# Side-chain changes in a minibinder against 6-carboxy-5,6,7,8-tetrahydropterin synthase

The binder covered a surface of Myxococcia 6-carboxy-5,6,7,8-tetrahydropterin synthase made of a largely nonpolar helix face, neighboring strands and flanking loops. Structures and binding effects alike were computed, so every outcome is a prediction.

Target sequence: MYAIEIGHNIEMAHRLSSPSSPEKCVSIHGHSWWVTVRIASPALDEEGMLIEFGRFKRAWRGWLDDHLDHHLVLRRGDPIADAIVSVQPDARIFLVDGNPTTELLARLLFRQAEATLADLEPAVAARVVHVHLRETLVNAASWDGGGEAH

Starting binder, 74 residues: SLYEIFKELLEALEEGKISPAELADFFAEIVFEAKKEGESSEEVREFFRLLWDFIFDGDEDIEEELIELLRRLQ

Predicted starting complex, target first:
Amino acid sequence: MYAIEIGHNIEMAHRLSSPSSPEKCVSIHGHSWWVTVRIASPALDEEGMLIEFGRFKRAWRGWLDDHLDHHLVLRRGDPIADAIVSVQPDARIFLVDGNPTTELLARLLFRQAEATLADLEPAVAARVVHVHLRETLVNAASWDGGGEAH
Amino acid sequence: SLYEIFKELLEALEEGKISPAELADFFAEIVFEAKKEGESSEEVREFFRLLWDFIFDGDEDIEEELIELLRRLQ
């Protein structure tokens, strides 16, 4: 199997809104996150590539910049969203289904990387096989697609 | 009240007791209290803007601007 890795920084904040969360987890936390996507294929194209790096990087980083960079990520239905908008109407907020934990964000990023790759119509059977999301120097989460074939 | 939160925040900042992460702890409390009180003064909105930017960027100049704005609100 051939594989490539592509990394990108996101300045992102999140809030865990579960009633059972520790008090620190209900606060807004901003981090400098690092996401790494691994794409693999059993074969290379005529140019000896899995996919052209520049095309994937531009599409992937464009999506990250438009939806997550300098965004506050909140669970859909978190009451803080309306409170923020009442004071700062142009606030950049991204809503997700479930607590925006590092684990769930890693899965979200995996699925978005899959959509990004599919849109490029790679010439070989290239697929996203791993996402690693580093929240801090010491905390990270990963997801490998759960063994599902796509 | 919102005034009491601003007073507590100013005291902590002047004593050097707040890290960047700890400023974020006050953001949610301030936002919920502002909504509850219907507060929309220009100074309060500027404070939210500065604190929002600080949460993402952590700039020392923003911290100084926050302190100056809090002093005017006293």

Each mutant was built from, and compared with, the best design so far, called the incumbent.

## 1. R45E and D57E

In simulations, the R45E/D57E mutant was predicted to bind far less favorably than the starting design. Both changes lay in binder helix 3, where Arg45 had grazed target Val87 and Asp57 had hydrogen-bonded to target His70. The mutant could not be placed reliably on the target, leaving the charge reversal and the longer acid equally suspect.

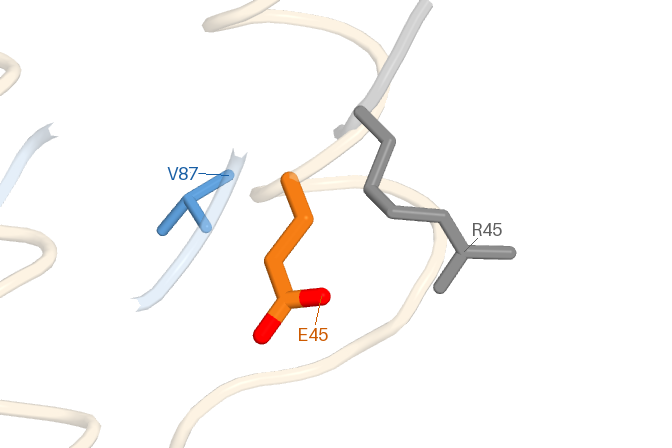
R45E near target Val87, with the old side chain gray, the new one orange and target residues blue. These views use one predicted model apiece and draw its polar contacts as dashes; the text follows the consensus of the predictions, so the two can differ.

## 2. K35S and F56I

K35S with F56I was predicted to help binding, and both were carried forward. In helix 2, Ser35 kept the contact that lysine had made with target Ala83. In helix 3, Phe56 had lain against target Met12, Ala13, His70 and His71, whereas Ile56 touched only Ala13 and His70. Smaller side chains may have seated better, although the contacts did not explain the gain.

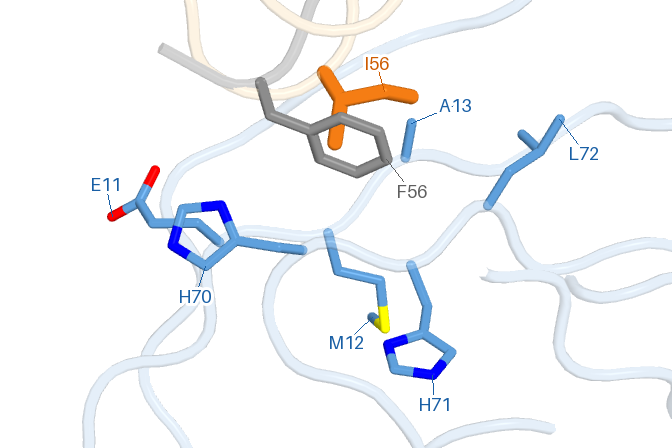
F56I among target Met12, Ala13, His70 and His71.

## 3. S35W and D57T

Once S35W and D57T were introduced, modeled binding became much weaker, and no dependable complex emerged. Tryptophan may have crowded target Ala83, where serine had rested, or threonine may have failed to replace the hydrogen bond from Asp57 to target His70.

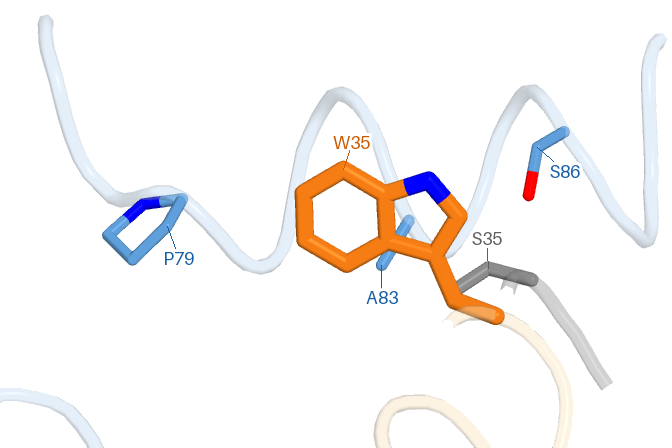
S35W beside target Pro79, Ala83 and Ser86.

## 4. F32K, E39D and R49Y

Predicted binding after F32K, E39D and R49Y was greatly reduced, with no trustworthy placement. Phe32, in helix 2, had covered target Pro79, Ile80 and Ala83. Arg49 had only brushed target Gln88, and the loop residue Glu39 had no lasting contact. Putting a charge on the nonpolar patch was a plausible cause, but it was not tested alone here.

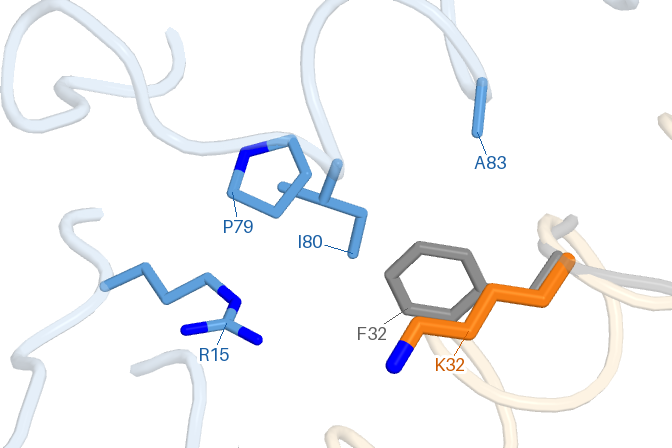
F32K near target Pro79, Ile80 and Ala83.

## 5. F27Y, L50Y and W52F

The F27Y/L50Y/W52F mutant was predicted to bind more favorably and became the incumbent. Tyr27 kept the phenylalanine's contact with target Ile28 and also reached Ile84, while position 50 stayed off the interface. Trp52 had touched target Leu72, Ile84, Ala91 and Arg92; Phe52 retained only Leu72.

Elsewhere, Arg49 formed a salt bridge with target Asp90, Phe32 reached target Glu23, and Ile56 met target Met12. The smaller ring may have let the binder settle, but no single change could be credited.

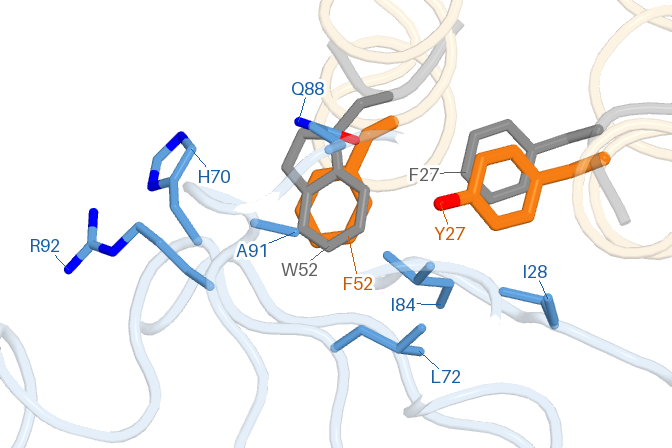
W52F and F27Y near target Ile28, Leu72 and Ile84.

## 6. F6Q and S40D

F6Q with S40D was predicted to hurt binding severely, leaving the binder's position uncertain. Neither Phe6 in helix 1 nor Ser40 in a loop had held a steady target contact. Glutamine might have loosened the binder's own core, or aspartate might have been unwelcome near target Val87.

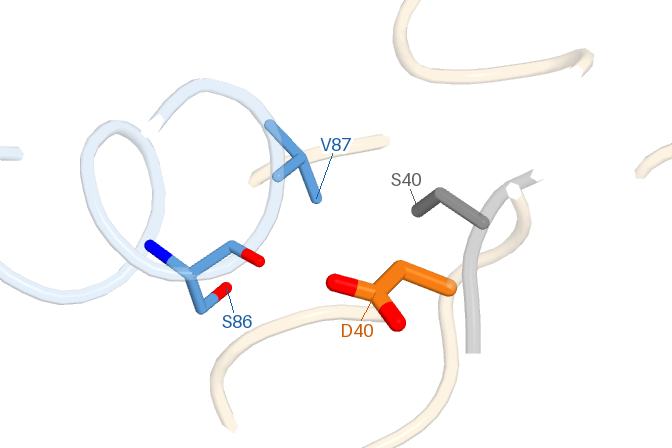
S40D near target Ser86 and Val87, with the mutant overlaid on the earlier design's pose.

## 7. F32D

With F32D alone, the binder was expected to be far weaker, and it found no reliable binding mode. The ring had spanned target Glu23, Pro79, Ile80 and Ala83. Aspartate offered little nonpolar surface and brought a negative charge near that glutamate. This single change suggested that the patch needed a hydrophobic cover, consistent with mutant 4.

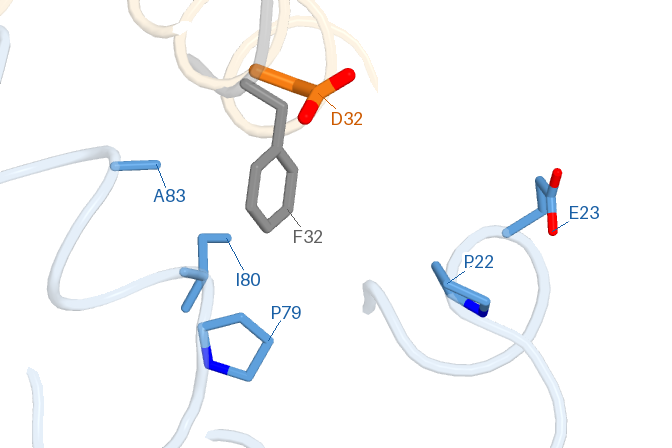
F32D beside target Glu23, Pro79, Ile80 and Ala83.

## 8. V31A, S40A and R45L

Computed binding fell after V31A, S40A and R45L. Val31, in helix 2, had nestled against target Ala83 and Ile84, which alanine scarcely reached. Ala40 brushed target Val87, and Leu45 lay against target Gln88. Ala34 and Phe52 gained contacts, while Ile56 left target Met12. Thinner packing at position 31 may have outweighed the additions.

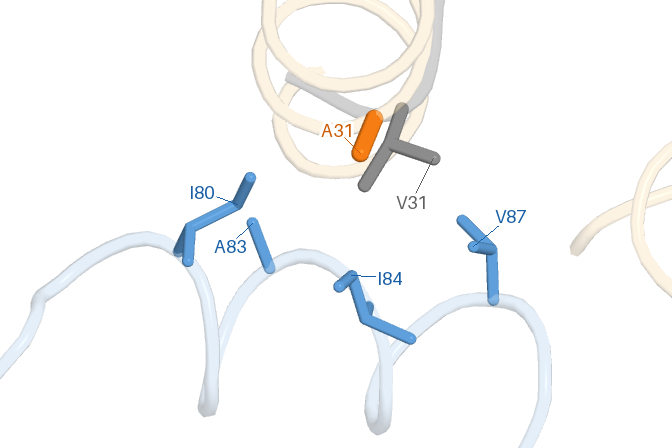
V31A facing target Ala83 and Ile84.

## 9. S35N, F48M and I56R

The S35N/F48M/I56R mutant was predicted to bind far less favorably, without a credible complex. Ser35 had touched target Ala83, Phe48 target Val87, and Ile56 target Glu11, Met12, Ala13 and His70. Arginine could in principle pair with the glutamate, but its long, charged chain may have suited the rest of that site poorly. The other changes could also have contributed.

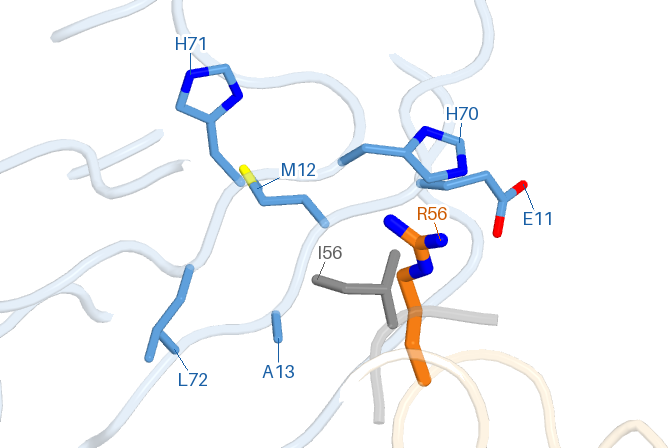
I56R near target Glu11, Met12, Ala13 and His70, with the mutant overlaid on the earlier design's pose.

## 10. A28L, A34F and R49V

Together, A28L, A34F and R49V seemed to hurt predicted binding. Both helix 2 alanines had only skimmed the target; Leu28 now pressed on target Ile28 and Ile80, and Phe34 on target Val87. Val49 still touched target Gln88 but could not form the salt bridge to Asp90, and Phe32 lost target Glu23. The added nonpolar packing apparently did not repay these losses.

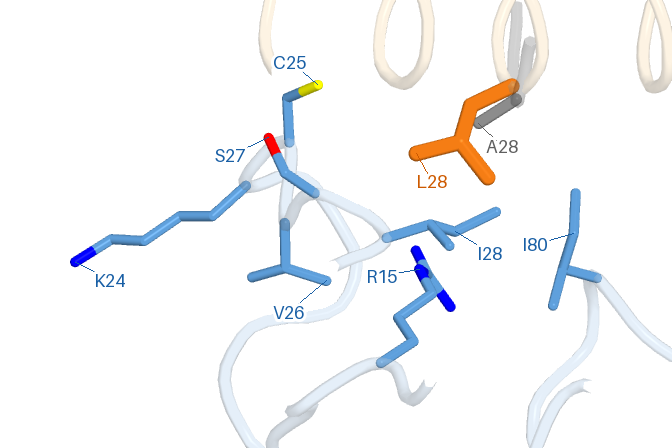
A28L near target Lys24, Val26, Ile28 and Ile80.

## 11. F52Y

Once F52Y was introduced, modeled binding became much weaker. The ring still lay on target Leu72, and tyrosine added hydrogen bonds to the backbone of target Leu72 and Arg92, while Ile56 lost target Met12. Tryptophan had been accommodated here, so bulk alone was an unlikely cause. The hydroxyl may have cost more to bury than its bonds returned.

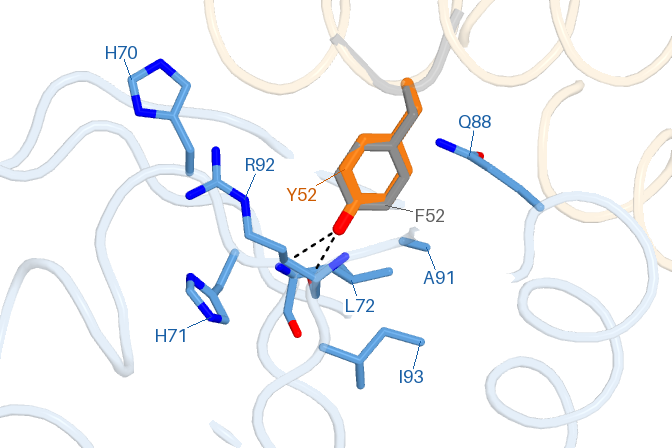
F52Y near target His70, Leu72 and Arg92.

## 12. Y27M, V31P and F52H

Predicted binding after Y27M, V31P and F52H dropped sharply, and the docking was unresolved. The original residues had covered target Ile28, Leu72, Ala83 and Ile84. Proline probably disturbed helix 2, since it lacks the backbone NH that a helix uses. Losing the ring at position 27 or adding polarity at 52 could also have mattered.

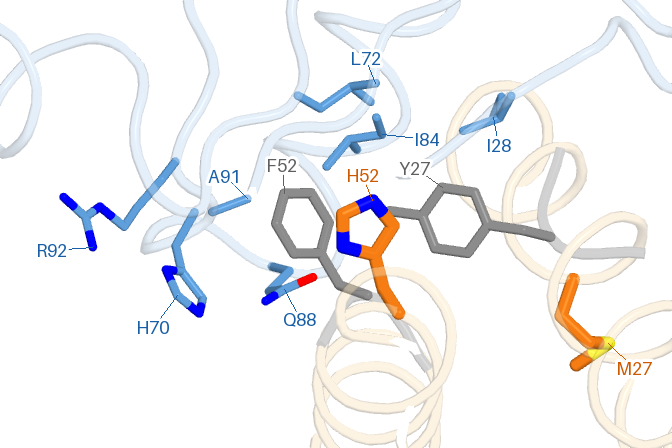
F52H and Y27M near target Ile28, Leu72 and Ile84, with the mutant overlaid on the earlier design's pose.

## 13. F26H

In simulations, F26H was predicted to bind about as favorably as the incumbent, which was retained. Neither ring at this helix 2 position engaged the target. Glu29 gained a backbone hydrogen bond with target Lys24 and Arg45 met target Pro89, while Ile56 lost target Met12, with no evident net effect.

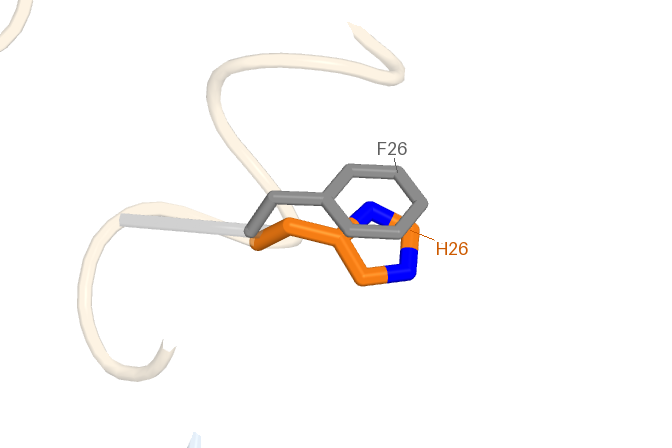
F26H, with no target residue close enough to be drawn.

## 14. D25Y, F32H and A34V

D25Y, F32H and A34V were together predicted to hurt binding. Tyr25 and Val34 settled against target Ser27 and Val87, and Ala28, Val31 and Ser40 also gained contacts. His32, however, only grazed target Ile80 and Ala83 and no longer reached Glu23 or Pro79. A polar ring seemed a poor substitute for phenylalanine, in keeping with mutant 7.

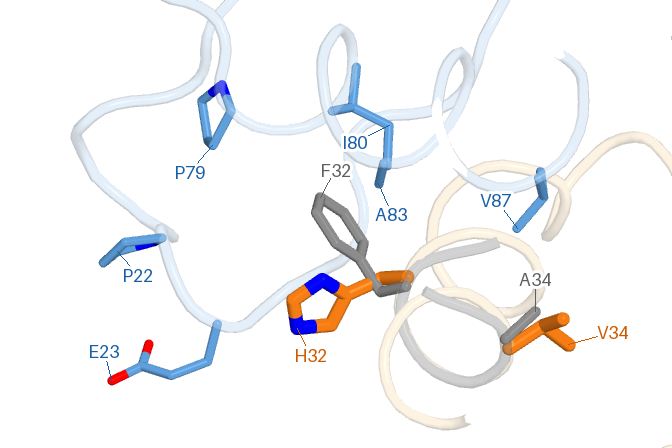
F32H and A34V near target Pro79, Ile80, Ala83 and Val87.

## 15. E63K

With E63K, the binder was predicted to be tighter, and the change was kept. Position 63, in helix 4, made no steady target contact with either residue. Yet Ala24 gained packing and a backbone hydrogen bond with target Ile28, and Asp25 hydrogen-bonded to target Ser27. The effect was presumably indirect, perhaps through relieved charge repulsion in this acidic binder.

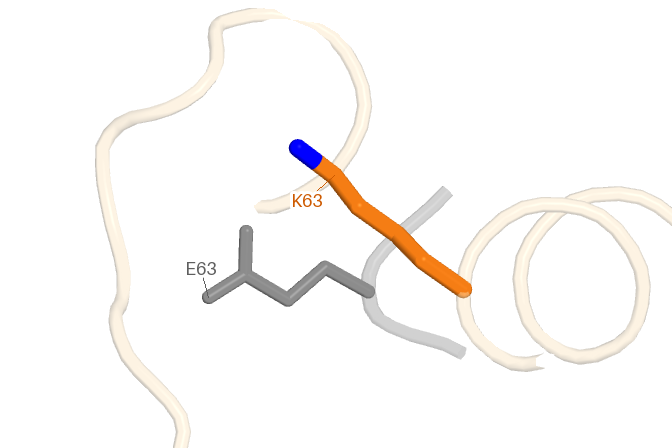
E63K, with no target residue near enough to be shown.

## 16. F48I, I56L and D57S

Computed binding after F48I, I56L and D57S was greatly reduced. Ile48 kept target Val87 and Gln88, while Leu56 kept target Met12, Ala13 and His70 but lost Glu11. Ser57 removed a like charge near target Glu11 but gave up the hydrogen bond and packing with His70. Helix 2 also lost contacts, including the backbone bond from Ala24. Every replacement of Asp57 had fared badly, though none was tested alone.

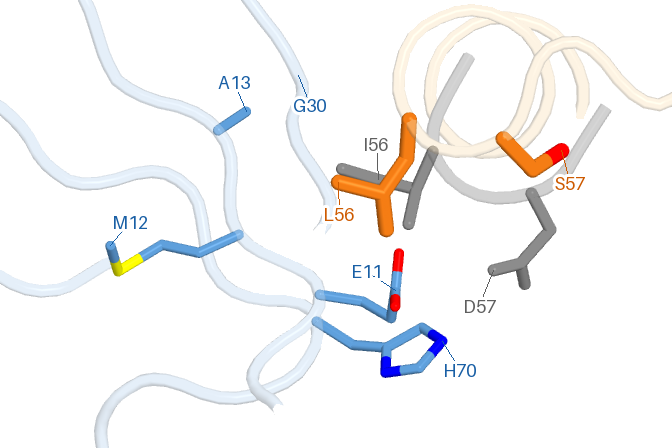
I56L and D57S near target Glu11, Met12, Ala13 and His70.

## 17. S40K

The S40K mutant was predicted to bind less favorably. In the incumbent, Ser40 had packed against target Val87 and hydrogen-bonded to its backbone; lysine kept only the packing. Ala24 lost target Ile28 and Phe48 lost target Gln88, although Phe52 gained contacts. The short hydroxyl side chain probably helped anchor the loop.

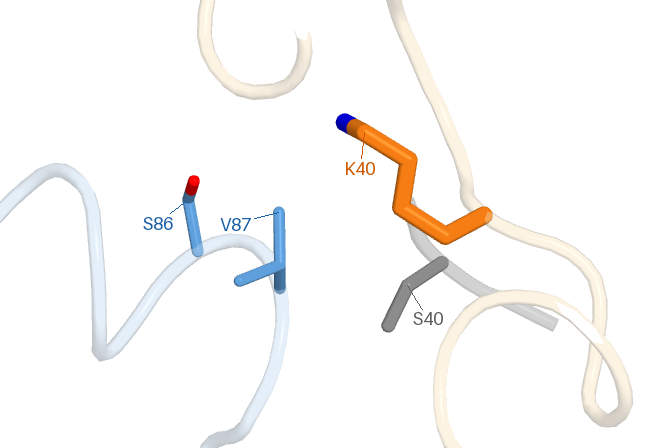
S40K beside target Ser86 and Val87.

## What the target favored

The best design was mutant 15, which carried F27Y, K35S, L50Y, W52F, F56I and E63K and was predicted to bind far better than the starting design.

Final binder: SLYEIFKELLEALEEGKISPAELADFYAEIVFEASKEGESSEEVREFFRYLFDFIIDGDEDIKEELIELLRRLQ

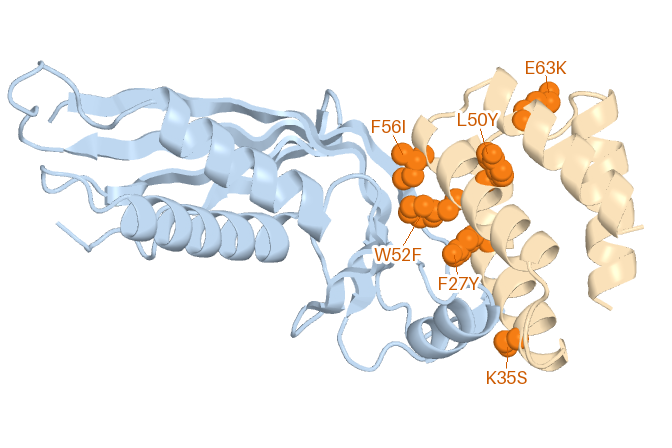
The whole final complex, with the target pale blue, the binder pale orange and side chains that differ from the start shown as orange spheres.

The predictions favored a nonpolar center. On binder helix 2, Tyr27, Val31 and Phe32 covered target Ile28, Pro79, Ile80, Ala83 and Ile84, with a small serine at 35. On helix 3, Phe48 lay on target Val87, Phe52 sat among target Ala13, Ile28 and His70 to Leu72, and Ile56 covered target Met12 and Ala13.

Around this center, they favored specific polar partners: Asp25 for target Ser27, Ser40 for the target Val87 backbone, Arg49 for target Asp90, and Asp57 for target His70. Lysine was preferred to glutamate at the outlying position 63.

Single changes argued most clearly against aspartate at 32, tyrosine at 52 and lysine at 40. Combined changes cautioned, less certainly, against other polar residues at 32, alanine or proline at 31, arginine at 56 and replacing Asp57. Extra contacts did not by themselves predict tighter binding.